# Recognizing a helix and a strand edge on pyridoxine/pyridoxamine 5'-phosphate oxidase

An alanine-rich helix gives a partner little to grip. When it lies beside an exposed strand and is bordered by amides and charged groups, a binder must cover a shallow nonpolar surface while accommodating polar atoms that would otherwise bond to water. This is the problem posed by a site on the pyridoxine/pyridoxamine 5'-phosphate oxidase of Xanthomonas campestris pv. campestris.

Target sequence: MTDLYAEALATFATLYAEAQNSAEIEASAMTVATANLDGRPSARTVLLKAFDARGFVFYTHLDSAKGRDLQTHPQAALLFLWRSLREAGIQVRIEGGVQLVSADESDAYFASRPRMSQIGAWASLQSQTLGSREEFEAAIAKVEATFDGRDVPRPDGWGGFRVVPQAFEFWYGAKFRLHERWRYEADAASHWSKRMLYP

The starting design is a 79-residue minibinder: MSEEALEFVEEFMSKFKKAELKKTKKVTDKGKKYLVFVVEVENGNGKKSYYEFWFEINPDNPDEATLVSVKYKPEDDDD

Backbone model:
């Protein structure tokens, strides 16, 4: 019996590798769709930062619209569109529940970022509205002085989310609308199935 | 070592202009044995990324292994 989750994850990794070596400007860019408790959806582009069998990770300010949605309604859809791949492009959809990334893992990732990115994360949390570029530059300088000669710790309002897959859908574009679609899906008992979908 | 597992990893690596198999290791966890490949790859912009491929070794036929997990992590990242 084939491990279909491992197969889906490997298929994603192969396509992601192809995208990273293609004309795609930013292969890691993905749309994250979220919804509030009333069911009103919203979506925006974020960057995939890591993935493994536990799921797909991105980092953000927790008091963003997506962060608030995911903390109250922890479900997300991810979409990758790689138009330069294969005959007529590739789309990958991943759907699932969302977990907050642990503090230890978030700290490790934050520490790996360039120092100016770390400082920028602090500066952006100090102001809800900036009146000018001068104001933002002043916030940057203040944070730089605060942490001069020390490592910059992760701010409390910055963290990661992990999307835990319950479905993958691979769409392979083809000429004459002969697109190939494959869906991997877990049932309530976490048993995976695979089926081909008509275009 | 499973030839099919190595072939999978080599085929994966062939998709990159620069790829290096950094480590091959056997891991035992909760009574199951795994063959793990750690691959470093270089993107077109010179940045590096790491992939781990985990294959579960069939206890009744140690030449047979099945892919059970993939892990991806970039070496360094900017926002």
């Amino acid at each position: 019996m084939t491990d279909l989750y491992a197969e889906a994850l490997a298929t994603f990794a192969t396509l992601y590798a192809e995208a990273q070596n293609s004309a795609e400007i930013e292969a890691s860019a993905m749309t994250v769709a979220t919804a509030n408790l009333d069911g009103r959806p919203s979506a925006r582009t974020v960057l995939l930062k890591a993935f493994d069998a536990r799921g797909f990770v991105f980092y953000t300010h927790l008091d963003s619209a997506k962060g608030r949605d995911l903390q109250t309604h922890p479900q997300a859809a991810l979409l990758f569109l790689w138009r330069s791949l294969r005959e007529a492009g590739i789309q990958v959809r991943i759907e699932g529940g969302v977990q907050l990334v642990s503090a230890d893992e978030s700290d490790a990732y934050f520490a790996s970022r360039p120092r100016m990115s770390q400082i920028g994360a602090w500066a952006s949390l100090q102001s809800q509205t900036l009146g000018s570029r001068e104001e933002f530059e002043a916030a940057i300088a203040k944070v730089e002085a605060t942490f001069d000669g020390r490592d910059v710790p992760r701010p409390d309002g910055w963290g990661g989310f992990r999307v835990v897959p319950q479905a993958f859908e691979f769409w392979y574009g083809a000429k004459f609308r002969l697109h190939e679609r494959w869906r991997y899906e877990a049932d309530a008992a976490s048993h995976w199935s695979k089926r081909m979908l008509y275009p | 070592m499973s030839e099919e597992a190595l072939e999978f990893v080599e085929e994966f690596m062939s998709k990159f202009k620069k790829a290096e198999l950094k480590k091959t290791k056997k891991v035992t966890d909760k009574g199951k044995k795994y063959l793990v490949f750690v691959v470093e790859v270089e993107n077109g912009n010179g940045k590096k990324s790491y992939y781990e491929f985990w294959f579960e070794i069939n206890p009744d036929n140690p030449d047979e292994a099945t892919l059970v997990s993939v892990k991806y992590k970039p070496e360094d990242d900017d926002d």

All structures here are models, and the effects on binding are estimated from them without experimental test.

At the outset, Phe12, Lys15 and Phe16, from the binder's first helix and the following loop, meet the target helix between Thr14 and Asn21. The binder's fourth strand pairs with the target backbone at Phe51, and its acidic tail reaches target Lys49 and Arg113. Each step changes the incumbent, the best design so far, and is judged against it.

## The face of the target helix

Applied to the starting binder, leucine in place of Phe16 is predicted to be strongly beneficial for binding. The phenyl ring rests on target Ala17 and Asn21; leucine keeps both contacts and adds Glu18. The backbones of binder Lys17 and Glu42 also gain hydrogen bonds to target Asn21, although binder Lys15 comes near the like charge of target Arg86. The smaller side chain plausibly lets the loop settle against the helix. This design becomes the incumbent.

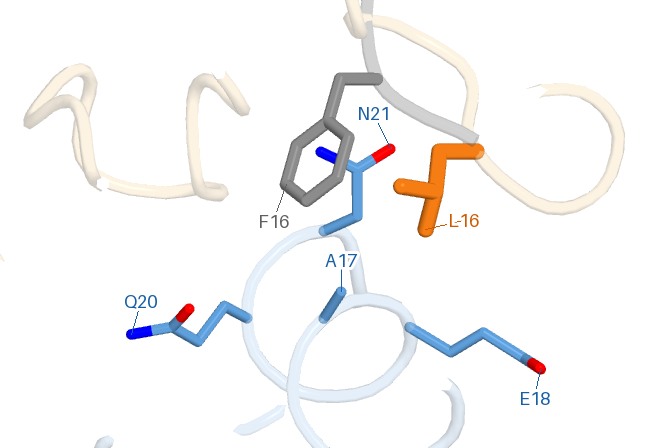
Leucine (orange) in place of Phe16 (gray), with target Ala17, Glu18, Gln20 and Asn21 (blue). Only one of the repeated predictions is pictured each time, with dashes for its possible hydrogen bonds; the discussion ignores those that don't recur across predictions.

Computed against the incumbent, tyrosine in place of Phe8 is flat for binding. Either ring, projecting from the binder's first helix, lies on target Ala10, and the added hydroxyl finds no hydrogen-bond partner on the target. Phe8 stays.

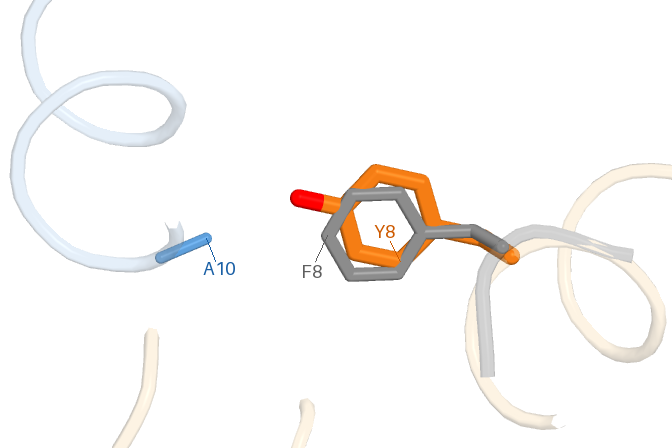
Tyrosine in place of Phe8, beside target Ala10.

The predicted outcome of phenylalanine in place of Tyr51 is no real change in binding. On the binder's third strand, tyrosine covers target Ala13 and Ala17 and hydrogen-bonds to Gln20 and the Ala17 backbone. Phenylalanine gives up those bonds but keeps the alanines and reaches target Tyr16. The ring may matter more than the hydroxyl, or the new packing may offset the loss. Tyr51 is retained.

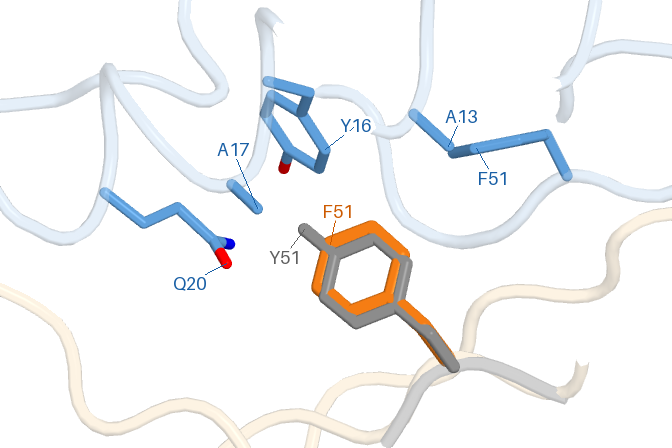
Phenylalanine in place of binder Tyr51, among target Ala13, Tyr16, Ala17, Gln20 and Phe51.

Histidine in place of Lys15 is predicted to be neutral for binding. The lysine, on the first helix, touches target Glu18 and sits near Arg86. Histidine removes that meeting of positive charges, hydrogen-bonds to Glu18 and touches target Thr14. These contacts look favorable and do not explain the absence of a gain. The change is dropped.

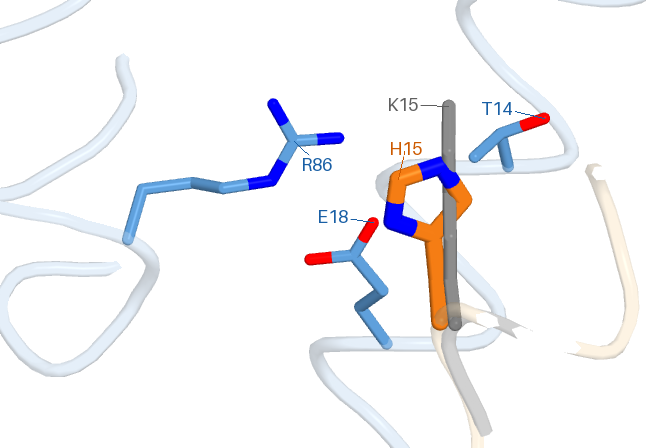
Histidine in place of Lys15, with target Thr14, Glu18 and Arg86.

## The tail and the central contacts

Glycines in place of Ser14 and Asp77 together compute as flat for binding. Binder position 14 has no persistent target contact in either form. In the tail, Asp77 forms a salt bridge with target Lys49, whereas Gly77 makes a main-chain hydrogen bond with target Ser112. One interaction may compensate for the other, and the incumbent stands.

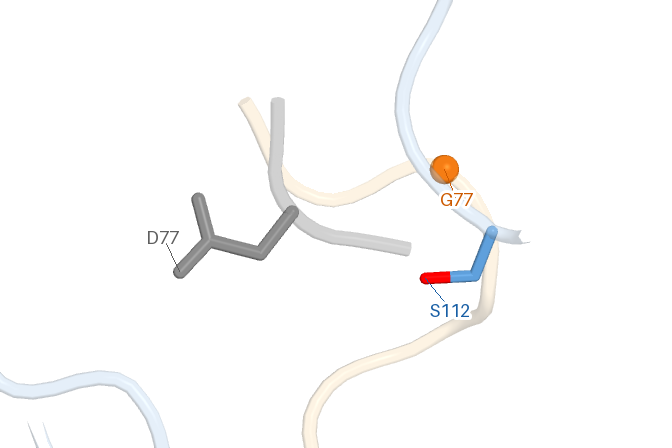
Glycine in place of Asp77, near target Ser112, with the old binder laid onto the new pose.

The modeled outcome of threonine in place of Glu42 and arginine in place of Val70 is a large loss of binding. In the incumbent, the Glu42 backbone bonds to target Asn21, and Val70, on the fourth strand, sits against target Leu9 and Ala10. The variant cannot be placed reliably on the target. A long, charged side chain would seem ill suited to that nonpolar patch, but the two changes cannot be judged separately. Both are discarded.

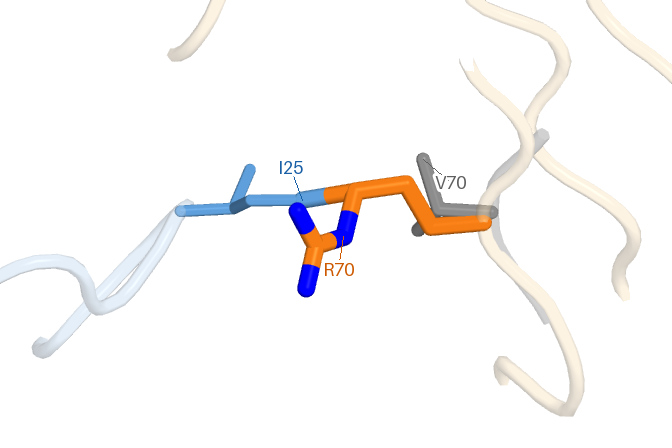
Arginine in place of Val70, with target Ile25 and the old binder laid onto the new pose.

Applied to the incumbent, valine in place of Leu16 is expected to be neutral for binding. Of leucine's target partners, Ala17, Glu18 and Asn21, valine reaches only Ala17. This suggests that leucine's advantage over phenylalanine comes from a compact aliphatic shape more than from touching Glu18. Leu16 remains.

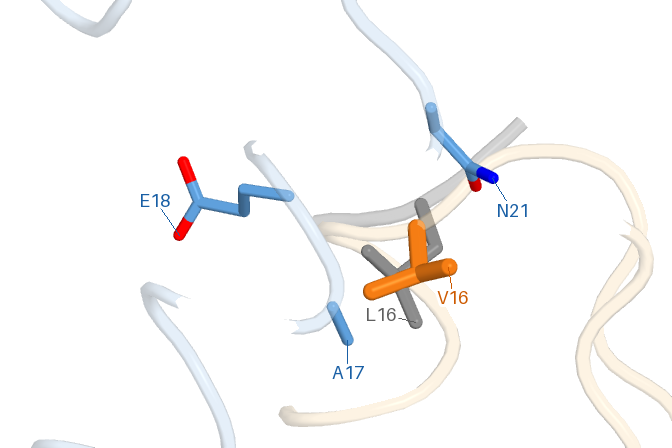
Valine in place of Leu16, with target Ala17, Glu18 and Asn21.

Computed against the incumbent, arginine in place of Asp79 leaves binding level. In the incumbent's model, this terminal aspartate leans on target Leu47. Arginine does too, adding a salt bridge to target Glu26 and backbone hydrogen bonds to Lys49 and Arg113. A mobile chain end may gain little from such pairings, and the change is not kept.

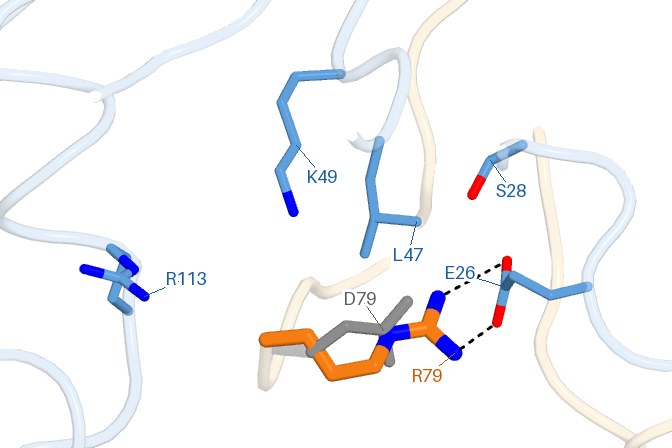
Arginine in place of Asp79, with target Glu26, Ser28, Leu47, Lys49 and Arg113.

The outcome of tyrosine in place of Leu16 and isoleucine in place of Thr24 is a large predicted loss of binding. Leu16 lies on the target helix, while Thr24, on the first strand, has no lasting target contact. No trustworthy arrangement of the complex emerges for the variant. Crowding by a ring at position 16 would agree with the phenylalanine result, although Ile24 may contribute. Neither change survives.

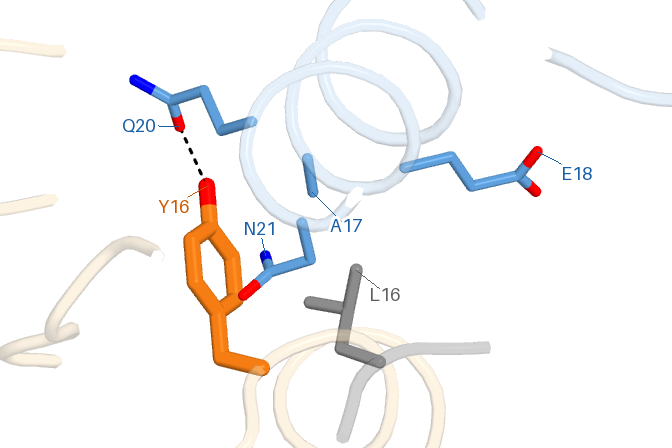
Tyrosine in place of Leu16, with target Ala17, Glu18, Gln20 and Asn21.

## The binder's sheet and the target's strand edge

Together, glutamine in place of Leu67 and glutamate in place of Ser69 are predicted to be detrimental to binding. Both lie on the fourth strand. Leu67 rests on target Ala6, whereas glutamine only grazes Asp3, Ala6 and Ala10. Ser69 scarcely reaches the target; glutamate contacts target Ala53 and bonds to its backbone, but brings a negative charge close to Asp52. Lost packing, repulsion or both could be responsible, and the pair is set aside.

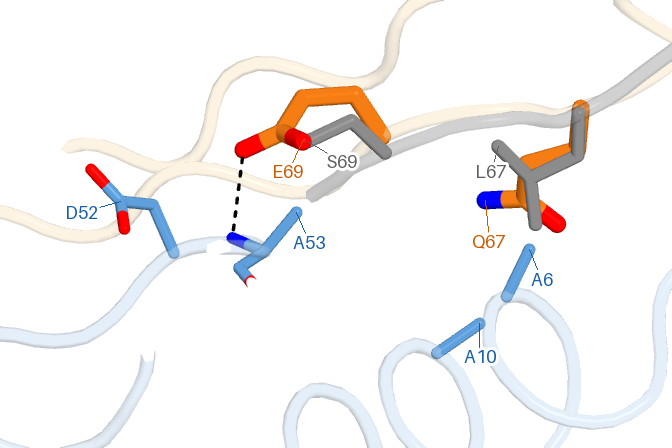
Glutamine in place of Leu67 and glutamate in place of Ser69, with target Ala6, Ala10, Asp52 and Ala53.

Computed against the incumbent, leucine in place of Tyr72 is negative for binding. This fourth-strand tyrosine fits against target Tyr16, Gln20, Ala50 and Phe51 and hydrogen-bonds to Gln20. Leucine preserves the backbone pairing with Phe51 and still touches Tyr16 and Phe51, but loses Gln20 and Ala50. The site appears to reward a broad ring with a polar tip that spans from strand to helix. Tyr72 stays.

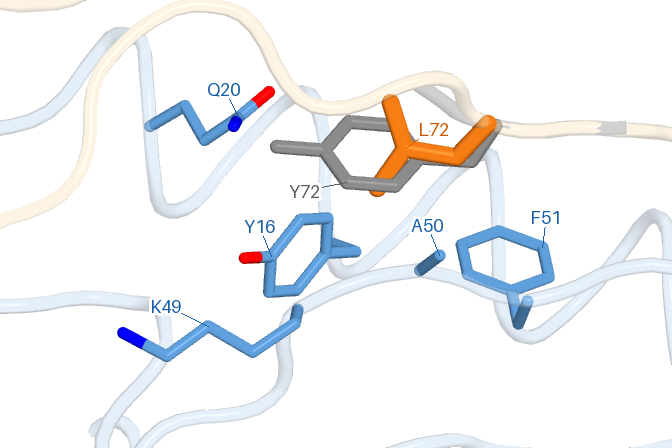
Leucine in place of Tyr72, with target Tyr16, Gln20, Lys49, Ala50 and Phe51.

The expected outcome of lysine in place of Val27 is no real change in binding. Neither residue engages the target steadily from this first-strand position. The binder's tail trades some contacts without evident benefit, and the incumbent is unchanged.

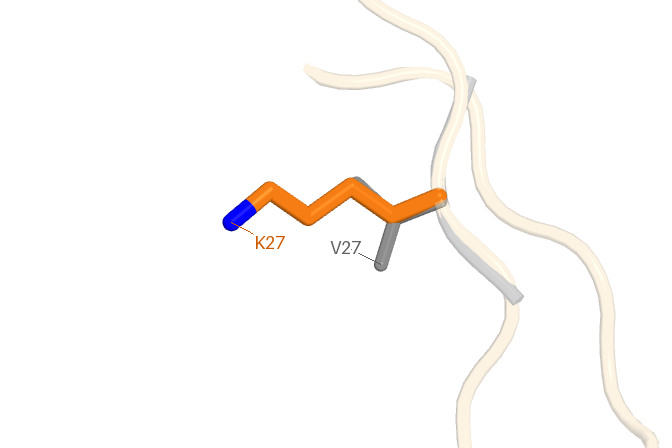
Lysine in place of Val27, with no target residue close enough to be drawn.

Applied together, glycine in place of Ser14 and asparagine in place of Ser69 are predicted to be beneficial for binding. Position 14 again has no steady target partner. Where Ser69 merely brushes target Ala6 and Ala53, asparagine lies against Ala53 and hydrogen-bonds to its backbone, as glutamate does, but without setting a charge beside target Asp52. That is a plausible source of the gain, though neither change is tested alone. Both enter the new incumbent.

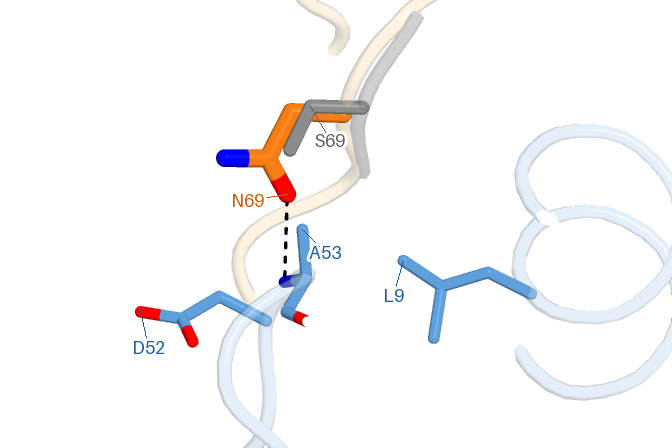
Asparagine in place of Ser69, with target Leu9, Asp52 and Ala53.

## The charged rim and the end of the target helix

Tyrosine in place of Asp77 computes as negative for binding against this incumbent. The aspartate forms a salt bridge with target Lys49, hydrogen-bonds to Tyr109 and lies against Tyr109 and Arg113. Tyrosine holds no steady target contact. Since glycine is tolerated here in an earlier design, lost charge may be only part of the explanation: the bulky ring also finds no substitute interaction. Asp77 is kept.

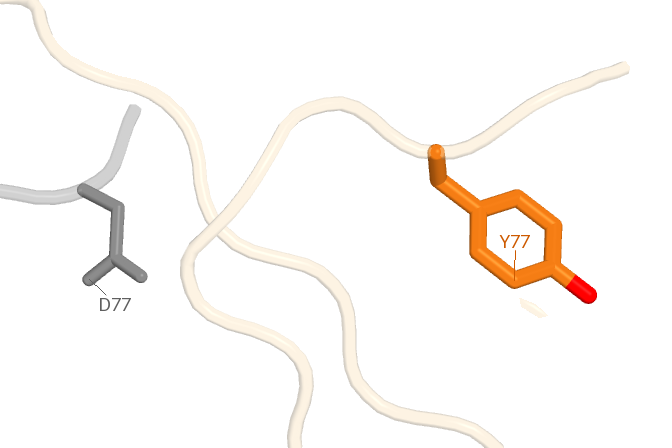
Tyrosine in place of Asp77, with the old binder laid onto the new pose and no target residue near enough to draw.

The outcome of glutamine in place of Lys17 and tyrosine in place of Asp79 is a predicted loss of binding. Binder residue 17 keeps its backbone hydrogen bond to target Asn21. Asp79 only skims the target in this incumbent, while tyrosine settles on target Glu26. The contacts offer no clear cause for the loss, and both changes are dropped.

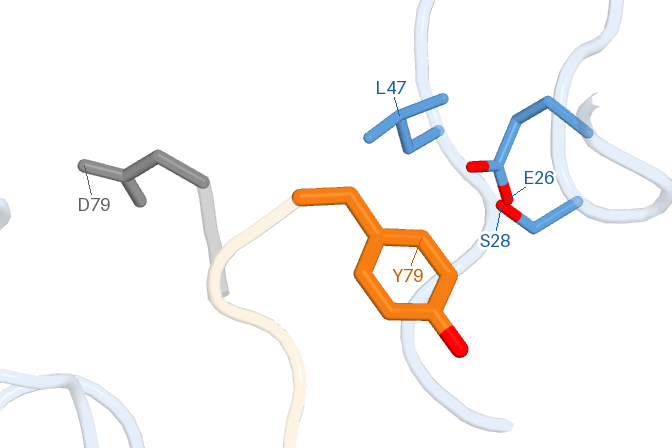
Tyrosine in place of Asp79, with target Glu26, Ser28 and Leu47 and the old binder laid onto the new pose.

Serine in place of Leu16, combined with leucine in place of Asn43, is predicted to be probably detrimental to binding. Binder position 43 touches target Gln20 either way, but Ser16 makes only glancing contact with target Ala17 and Asn21. Backbone hydrogen bonds from binder Lys17 to target Asn21 and from binder Gly44 to target Gln20 disappear. A small polar residue may seat the loop poorly, although Leu43 could also disturb its neighbors. The incumbent holds.

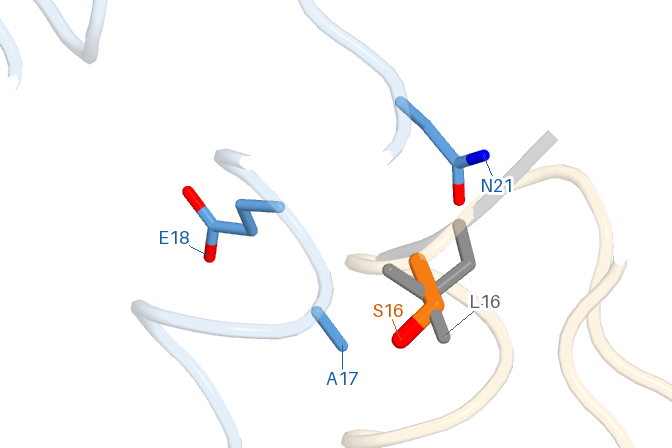
Serine in place of Leu16, with target Ala17, Glu18 and Asn21.

Computed against the incumbent, serine in place of Gly44 is slightly positive for binding. This loop residue keeps its main-chain hydrogen bond with target Gln20, while serine adds bonds to the backbones of target Gln20 and Ser22 and contact with Asn21. A helix end exposes unpaired backbone groups, and a small hydroxyl seems well suited to meet them. Ser44 joins the incumbent.

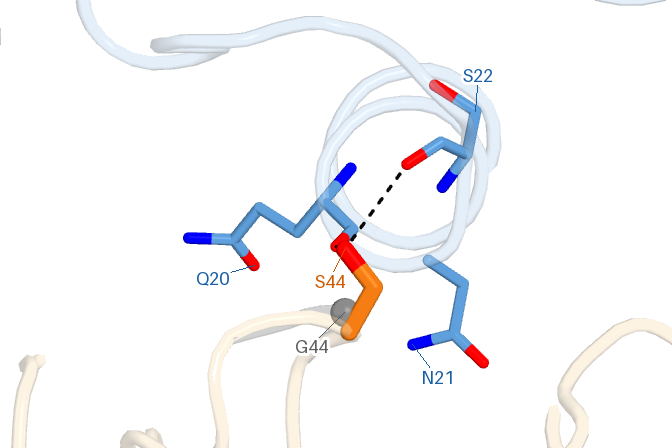
Serine in place of Gly44, with target Gln20, Asn21 and Ser22.

The modeled outcome of leucine in place of Asp79 is no real change in binding. Here the aspartate forms salt bridges with target Lys49 and Arg113. Leucine exchanges them for contact with target Leu47 and a backbone hydrogen bond to Arg113, while binder Asp77 picks up a salt bridge with that arginine. The tail again appears able to rearrange at little cost, and Asp79 stays.

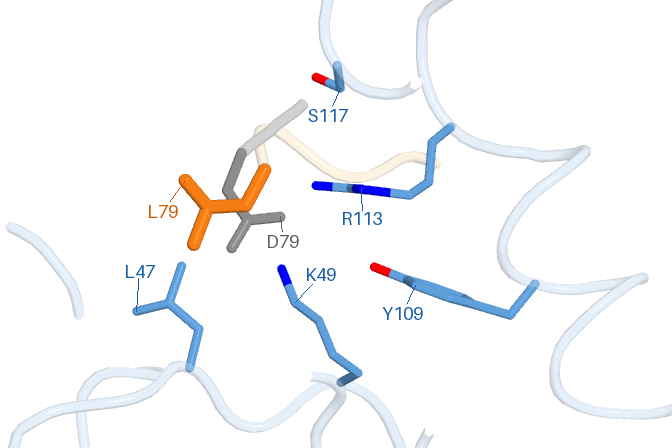
Leucine in place of Asp79, with target Leu47, Lys49, Tyr109, Arg113 and Ser117.

## The interface as a whole

The best design overall carries Gly14, Leu16, Ser44 and Asn69: MSEEALEFVEEFMGKLKKAELKKTKKVTDKGKKYLVFVVEVENSNGKKSYYEFWFEINPDNPDEATLVNVKYKPEDDDD

It is predicted to bind far better than the starting design, with moderate confidence in the modeled interface.

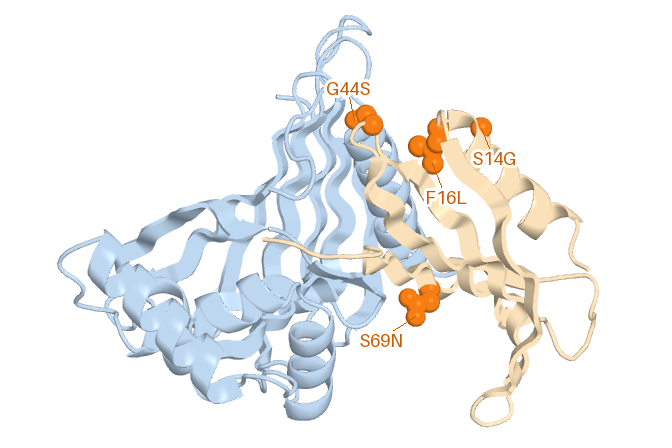
The whole final complex, with the target pale blue, the binder pale orange and side chains that differ from the start as orange spheres.

The predictions favor a binder that covers the target helix with nonpolar groups, here Phe12, Leu16, Tyr51 and Val70. Binder position 16 does best with a compact aliphatic residue, leucine or valine, while position 51 accepts tyrosine or phenylalanine. At position 72, where the two backbones pair, tyrosine is preferred to leucine and reaches across to target Gln20.

Around this center, the models favor small, neutral side chains that bond to the target backbone: serine at binder position 44 and, in the company of Gly14, asparagine at 69. In the tail, aspartate at 77 suits target Lys49 and Tyr109, and position 79 tolerates aspartate, arginine or leucine. The predictions argue against aromatic bulk at 16 and tyrosine at 77. On the weaker evidence of paired changes, they also discourage arginine at 70, glutamine at 67, glutamate at 69, glutamine at 17 with tyrosine at 79, and probably serine at 16.